# Designing a minibinder against a LexA family protein

The target, a LexA family protein from Gammaproteobacteria, poses a problem of mixed chemistry. The site consists largely of strands, with aromatic and aliphatic side chains lying close to charged ones. A binder must cover the nonpolar surface while compensating any polar groups it separates from water.

Target sequence: MRNPHLLAPPPKEPPSPILALPVVSCGFPSPAEEFSEPQPSLDSIAIQRPAATYLLRAGGDSMIGAGIYPDDVLVVDRSLTAKHYDIVIAVVDGEMTCKRLLIEGSTVVLHSENPAYPDIRLKSGSELSIWGVCAFNLHCLTRLSRR

Starting binder, 73 residues: MLEEIRELMRFDKSLTKEDLKGPDGKMFRVMMRMLRRMIREGEPDEEIQQVINVLRMIKRDIEREREERRRRQ

Computed backbone of the complex, before any changes:
Amino acid sequence: MRNPHLLAPPPKEPPSPILALPVVSCGFPSPAEEFSEPQPSLDSIAIQRPAATYLLRAGGDSMIGAGIYPDDVLVVDRSLTAKHYDIVIAVVDGEMTCKRLLIEGSTVVLHSENPAYPDIRLKSGSELSIWGVCAFNLHCLTRLSRR
Amino acid sequence: MLEEIRELMRFDKSLTKEDLKGPDGKMFRVMMRMLRRMIREGEPDEEIQQVINVLRMIKRDIEREREERRRRQ
């Protein structure tokens, strides 16, 4: 399903770099004496392996068809082994990118979930390094102007 | 912030061929290029600090990998 709010054509340039964010703890404190029950936190939902989890900001709209919009926060789990159809953070020829991984026999394709963007087909001599697997994305549904 | 940037720049120069074979070394190099561009273009300090924090986490991962390599030798 296409995003009906695209106001300008996507750029034809290479994919925008993903802005990095520090690891953010979204949970409430769980002091032993405050309550008899722990409070739930976003960390308990989205961060299954905190030591292997990074939060990165999506920089472009090449994955909008997968529900990843600009400025979304990607929950990247570096403990996962990338499989066919996973959304990955990869470094290709010195550039960071977020794409869907397609493994077709011996061919690897980094696929954009936006028809305005071409696939990245990995040729002989291209360097691919998969850095992590995107497990969740956090898409803000309100306007939060106080930060 | 300035001292953190200097530390990261020194670490960038210290990366070995072994470090750069793995995804952490490659990612560190890419994000250092992003950091240098953000500083050059005068991006907000808060945005720059966020990139610094991720780079420091990746640096610790690389340091852990270096230690593991030394223990296996």

Nothing here has been made or assayed, so all structures and effects on binding are computed predictions.

The binder approaches with its third and fourth helices. Each candidate carries substitutions in the binder and is compared with the baseline, the best design so far.

## The third helix and its neighbor

Problem: What happens with tyrosine in place of Lys26 and leucine in place of Met27 on the third helix, plus isoleucine in place of Gln50 on the fourth?

Solution: Predicted affinity decreases sharply, and no reliable binding mode emerges. In the baseline, Lys26 lies against target Val91 and Ser129 and pairs with target Glu127. Met27 covers target Val91, Met96 and Trp131, while Gln50 only grazes target Arg57. Lost charge or altered packing could be responsible, but the substitutions cannot be judged separately.

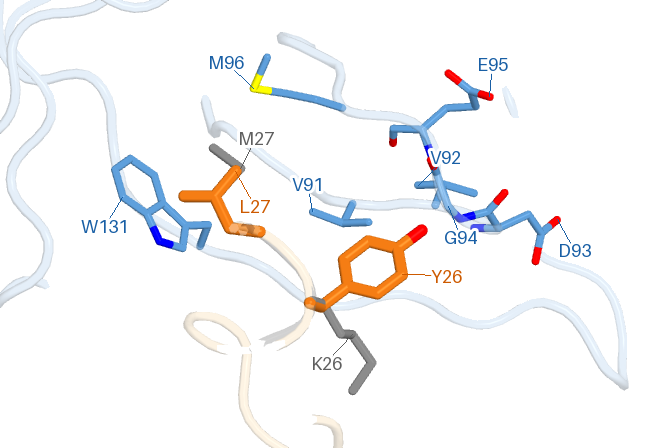
Leu27 and Tyr26 overlaid on the baseline pose near target Val91, Met96 and Trp131, with old side chains gray, new ones orange and target residues blue. In every panel, a dashed line is a polar contact in that particular model; the text follows the consensus of the predictions, so the two can differ.

Problem: How does asparagine in place of Asp24, on the third helix, fare?

Solution: It outperforms the baseline in silico and is carried forward. Asp24 forms a salt bridge with target Arg78 and a hydrogen bond to target Trp131. Asparagine, nearly identical in shape, hydrogen-bonds to both. A neutral amide may cost less to remove from water, offsetting the lost ion pair.

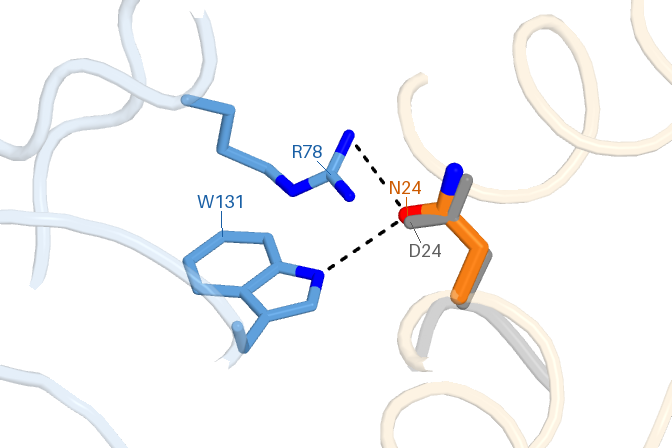
Asparagine in place of Asp24, with target Arg78 and Trp131.

Problem: What follows from glutamine in place of Asn24, isoleucine in place of Met27 and leucine in place of Arg33, all on the third helix?

Solution: The combination is expected to reduce affinity greatly, leaving the binder's placement uncertain. Glutamine lengthens the amide's reach, isoleucine introduces branching near the backbone, and leucine cannot reproduce Arg33's hydrogen bond to the backbone of target Gly94. Any of these might matter.

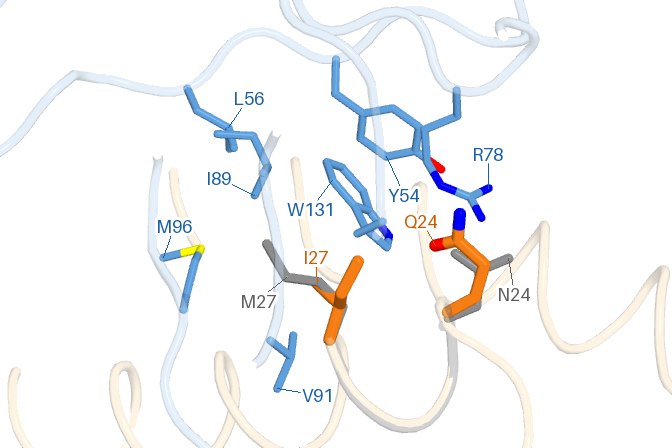
Ile27 and Gln24 overlaid on the baseline pose near target Arg78, Val91, Met96 and Trp131.

## Both helices against the target's strands

Problem: What is the effect of lysine in place of Val54, on the fourth helix?

Solution: Predicted affinity falls steeply, and the complex cannot be modelled with confidence. Val54 rests against target Tyr54 and Leu56. Lysine probably brings a charge into a nonpolar contact that cannot compensate it.

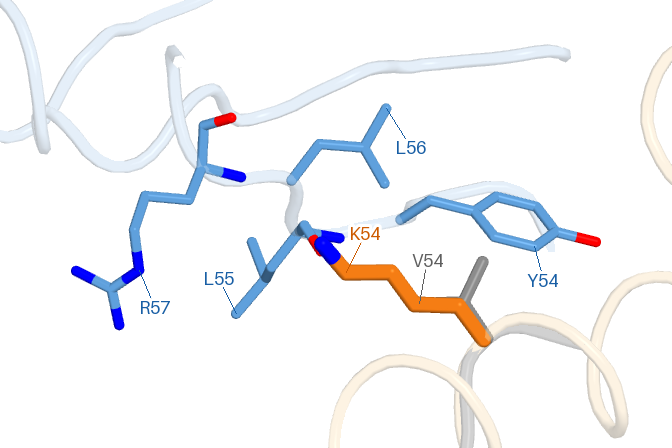
Lys54 overlaid on the baseline pose near target Tyr54, Leu56 and Arg57.

Problem: How do tyrosine in place of Lys26, leucine in place of Ile58 and methionine in place of Asp61 perform together?

Solution: They underperform badly in silico, with no dependable docking. On the fourth helix, Ile58 contacts target Tyr54 and Trp131, while Asp61 hydrogen-bonds to target Tyr54 and pairs with target Arg78. The candidate removes the charges of both Asp61 and Lys26, a plausible but unisolated cause.

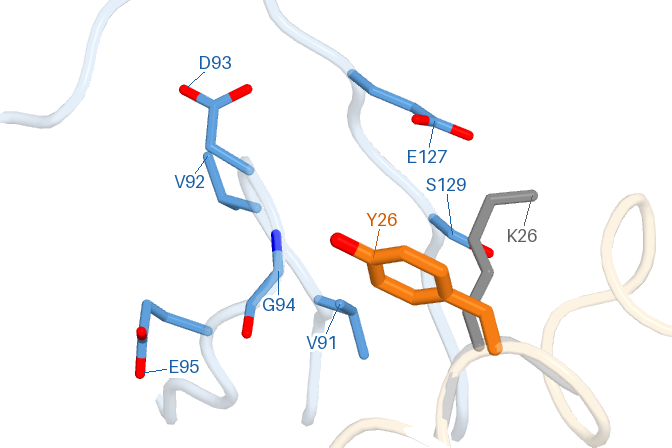
Tyr26 overlaid on the baseline pose near target Val91, Glu127 and Ser129.

Problem: What does arginine in place of Met27 do?

Solution: Predicted affinity decreases drastically, and no convincing complex forms. Arginine is long and flexible like methionine, but its charged tip presumably suits the nonpolar patch of target Val91, Met96 and Trp131 poorly.

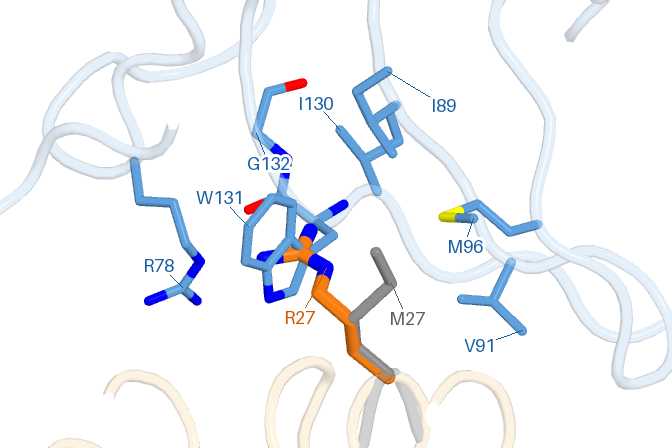
Arg27 overlaid on the baseline pose near target Ile89, Val91, Met96 and Trp131.

Problem: And arginine in place of Met57, on the fourth helix?

Solution: Predicted affinity increases, making this the new baseline. Arginine preserves methionine's packing against target Tyr54 and adds hydrogen bonds to the backbone of target Ala51 and Thr53. Its hydrocarbon stem can cover the ring while its tip finds polar partners, which likely explains the gain. Elsewhere, binder Lys26 gains a hydrogen bond to target Ser129, and binder Ile58 leaves target Tyr54.

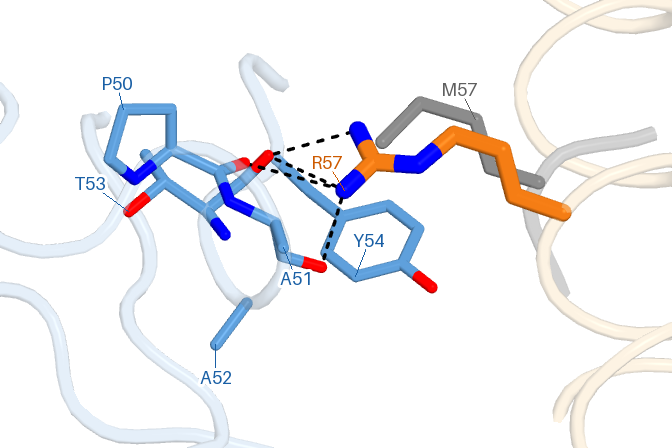
Arginine in place of Met57, with target Ala51, Thr53 and Tyr54.

Problem: What comes of glutamate in place of Gln50, on the same helix?

Solution: Predicted affinity is essentially unchanged, and the baseline stays. Gln50 has no lasting partner, whereas glutamate forms a salt bridge with target Arg57, and binder Val54 gains contact with target Leu56. However, binder Lys26 loses its contacts with target Glu127 and its hydrogen bond to target Ser129. The gains and losses may cancel.

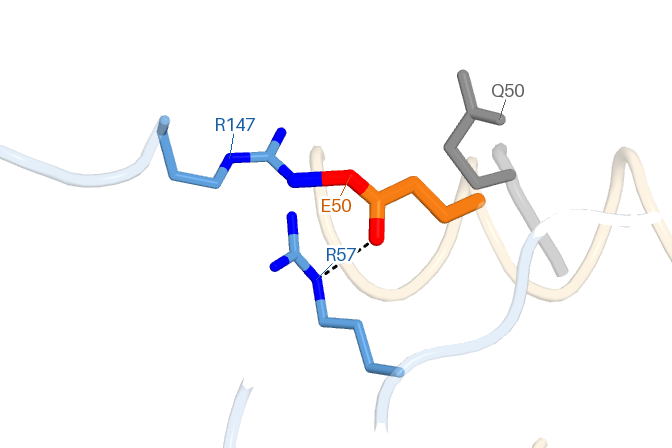
Glutamate in place of Gln50, with target Arg57 and Arg147.

Problem: What results from asparagine in place of Arg33, with tyrosine in place of both Arg57 and Ile58?

Solution: The candidate underperforms by a wide margin in silico, and its pose is unreliable. Asparagine cannot make Arg33's salt bridge with target Glu95. The tyrosines replace the binder's backbone-binding arginine and may crowd target Tyr54 and Trp131. Their individual effects are unknown.

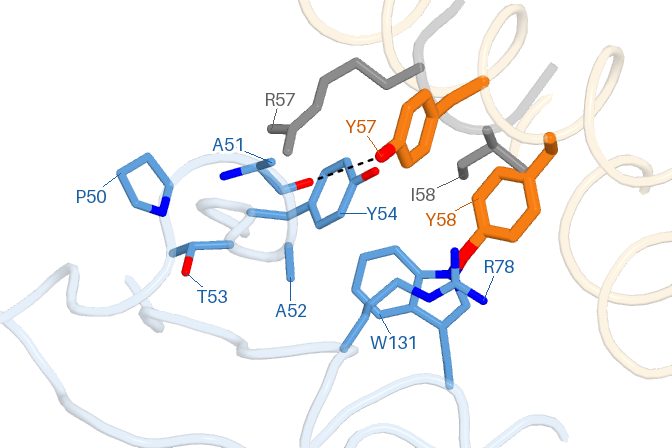
Tyrosine in place of Arg57 and Ile58, with target Ala51, Thr53, Tyr54 and Trp131.

Problem: How does the third helix respond to aspartate in place of Asn24, arginine in place of Lys26 and glycine in place of Met27?

Solution: Predicted affinity drops heavily, with no trustworthy pose. Aspartate reverses an earlier gain, and glycine removes the side chain covering target Val91, Met96 and Trp131. Arginine retains lysine's charge and seems the mildest substitution, though this candidate cannot establish that.

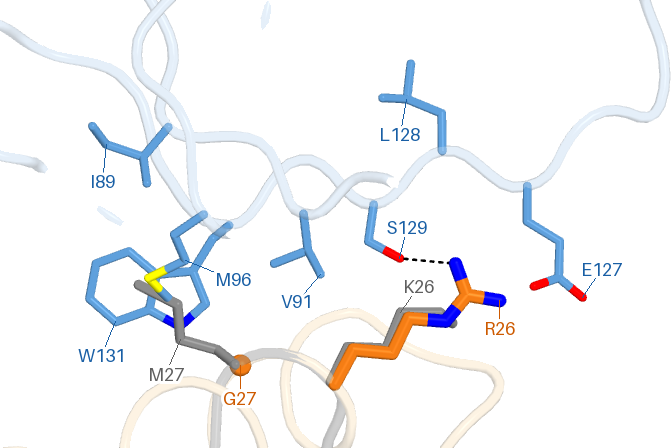
Arginine in place of Lys26 and glycine in place of Met27, with target Val91, Met96, Glu127 and Trp131.

Problem: What happens with alanine in place of Val30 on the third helix, plus glutamate in place of Gln50 and leucine in place of Ile58?

Solution: Together they are expected to enhance affinity, and all are carried forward. Val30 touches target Gly94 and Met96, whereas alanine meets target Val91 and Glu95. Glu50 again pairs with target Arg57, and Leu58 reaches target Tyr54 as well as Trp131.

Other binder residues adjust: Met27 reaches target Ile89, Met34 meets target Met96, and Arg37 pairs with target Glu95. Lys26 loses its contact with target Val91 and its hydrogen bond to target Ser129, and Asp61 loses its salt bridge to target Arg78. The helices may be seated more snugly, but no single substitution can take the credit.

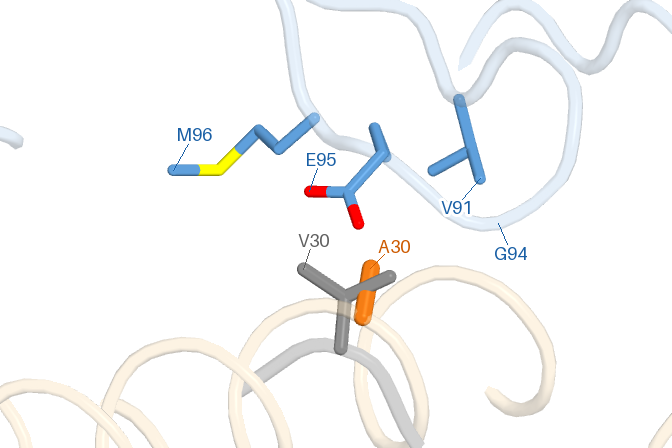
Alanine in place of Val30, with target Val91, Gly94, Glu95 and Met96.

Problem: What is the effect of tryptophan in place of Pro23, phenylalanine in place of Arg57 and glycine in place of Asp61?

Solution: Predicted affinity decreases severely, and the binder finds no well-defined position. Pro23, on the third helix, sits against target Trp131, where a bulky replacement may not fit. Phenylalanine cannot hydrogen-bond to the backbone of target Pro50, Ala51 and Thr53 as arginine now does, and glycine forfeits the hydrogen bond to target Tyr54. The blame cannot be apportioned.

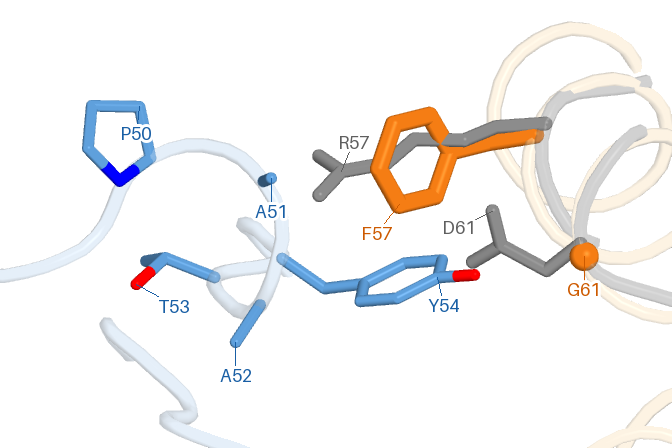
Phe57 and Gly61 overlaid on the baseline pose near target Pro50, Ala51, Thr53 and Tyr54.

## Around the target's Val91 and Trp131

Problem: How does isoleucine in place of Ala30 fare?

Solution: It greatly underperforms the baseline in silico. Isoleucine keeps alanine's contacts with target Val91 and Glu95 and adds target Gly94. Yet binder Met27 loses target Ile89 and Val91, and binder Lys26 loses target Ser129. The larger side chain appears to prop the helix away from the target.

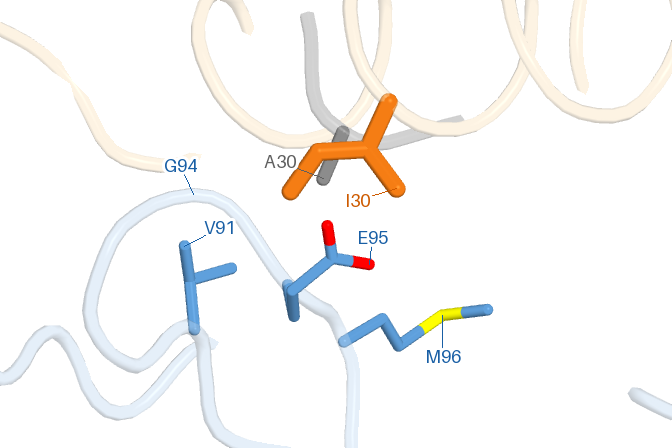
Isoleucine in place of Ala30, with target Val91, Gly94, Glu95 and Met96.

Problem: What follows from histidine in place of Asn24?

Solution: This substitution is expected to reduce affinity. Histidine lies against target Arg78 and hydrogen-bonds to it, but the bond to target Trp131 disappears, as does binder Pro23's contact with that residue. The ring seems less able than a compact amide to serve both partners.

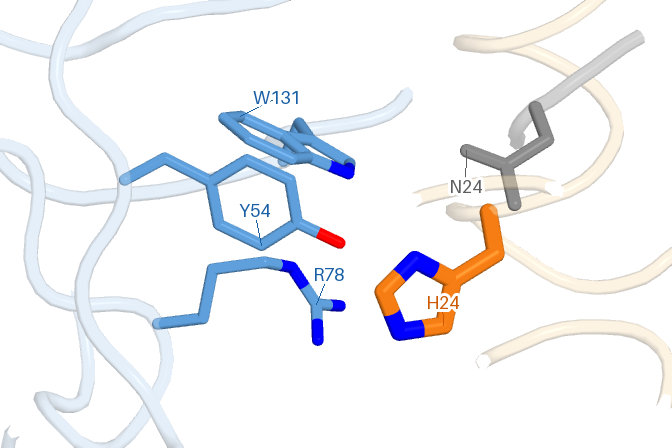
Histidine in place of Asn24, with target Tyr54, Arg78 and Trp131.

Problem: What does valine in place of Met27 do?

Solution: Predicted affinity decreases. Valine still touches target Val91, Met96 and Trp131 but falls short of target Ile89, and binder Met34 loses target Met96. Nonpolar character alone appears insufficient without methionine's reach.

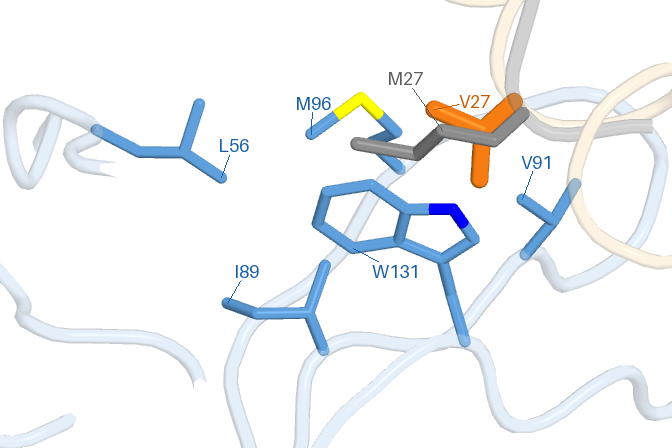
Valine in place of Met27, with target Ile89, Val91, Met96 and Trp131.

Problem: And glycine in place of Met27, on its own?

Solution: Here the decrease in predicted affinity is large. Glycine scarcely brushes the nonpolar patch. Binder Pro23 and Asn24 both lose target Trp131, and binder Glu47 loses its salt bridge with target Arg146. An unfilled space, perhaps with a looser helix, may unsettle the wider interface.

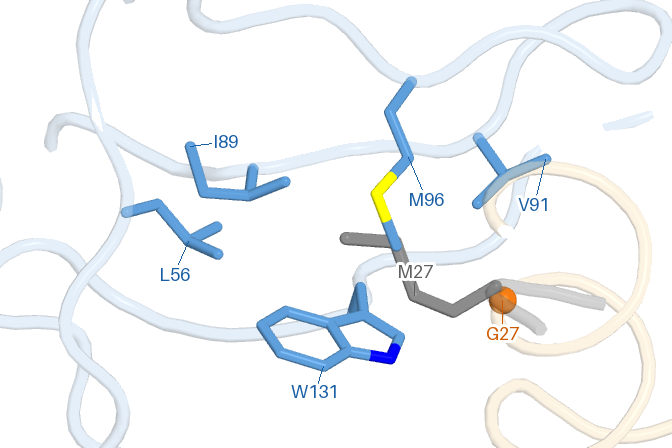
Glycine in place of Met27, with target Ile89, Val91, Met96 and Trp131.

Problem: What comes of arginine in place of Lys26 alone?

Solution: The candidate performs about as well as the baseline in silico and is not adopted. Either side chain rests against target Ser129, suggesting that both long, basic residues fit. Binder Arg37 loses its salt bridge with target Glu95, without evident cost.

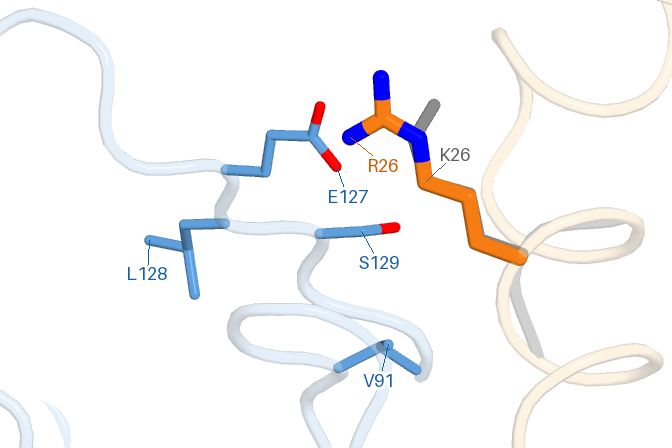
Arginine in place of Lys26, with target Val91, Glu127 and Ser129.

Problem: How do valine in place of Pro23, methionine in place of Lys26 and lysine in place of Leu58 perform?

Solution: They are expected to reduce affinity sharply, and the bound arrangement becomes uncertain. Valine alters a contact with target Trp131, and methionine removes a charge near target Ser129. Lysine puts a charge where leucine meets target Tyr54 and Trp131, a likely but unproven source of trouble.

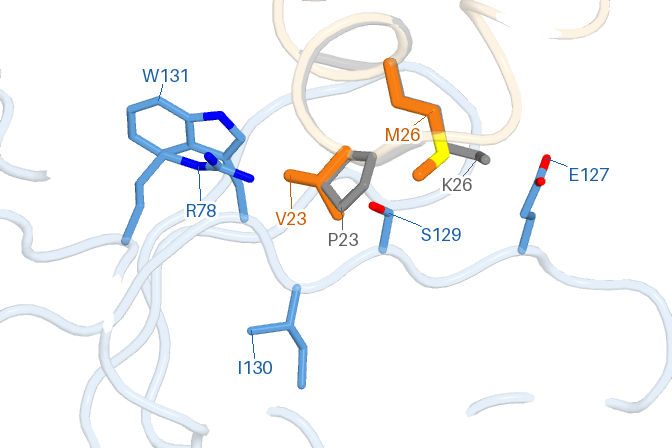
Val23 and Met26 overlaid on the baseline pose near target Glu127, Ser129 and Trp131.

## The whole interface

The best design carries Asn24, Ala30, Glu50, Arg57 and Leu58. It far outperforms the starting binder in silico, and its interface is predicted with confidence.

Final sequence: MLEEIRELMRFDKSLTKEDLKGPNGKMFRAMMRMLRRMIREGEPDEEIQEVINVLRRLKRDIEREREERRRRQ

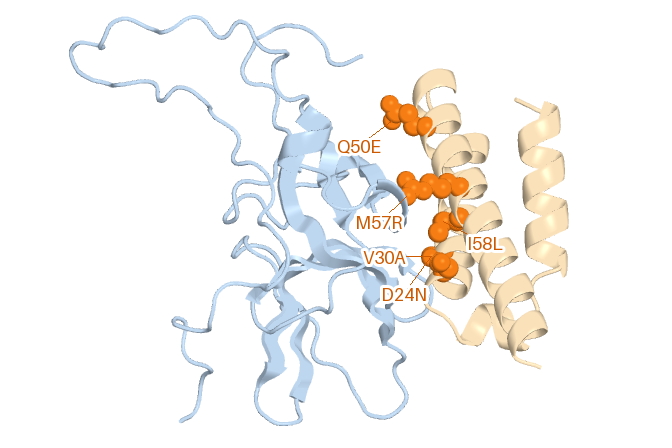
The final complex, with the target pale blue, the binder pale orange and side chains that differ from the start as orange spheres.

The predictions favor a nonpolar center on the binder: long, flexible Met27 over target Ile89, Val91, Met96 and Trp131, with small Ala30 nearby and Val54 against target Tyr54 and Leu56. Binder Pro23, Met34 and Leu58 complete the packing, though none is varied alone.

Around this center, they favor polar groups that fit their partners: binder Asn24 linking target Arg78 and Trp131, and binder Arg57 covering target Tyr54 while hydrogen-bonding to the nearby backbone. Binder position 26 accepts lysine or arginine. Binder Asp61 hydrogen-bonds to target Tyr54, and binder Arg33, Arg37, Glu47 and Glu50 form salt bridges, although adding such a bridge need not raise predicted affinity.

The predictions disfavor positive charge at binder positions 27 and 54, a shortened side chain at 27, isoleucine's bulk at 30, and histidine's ring at 24.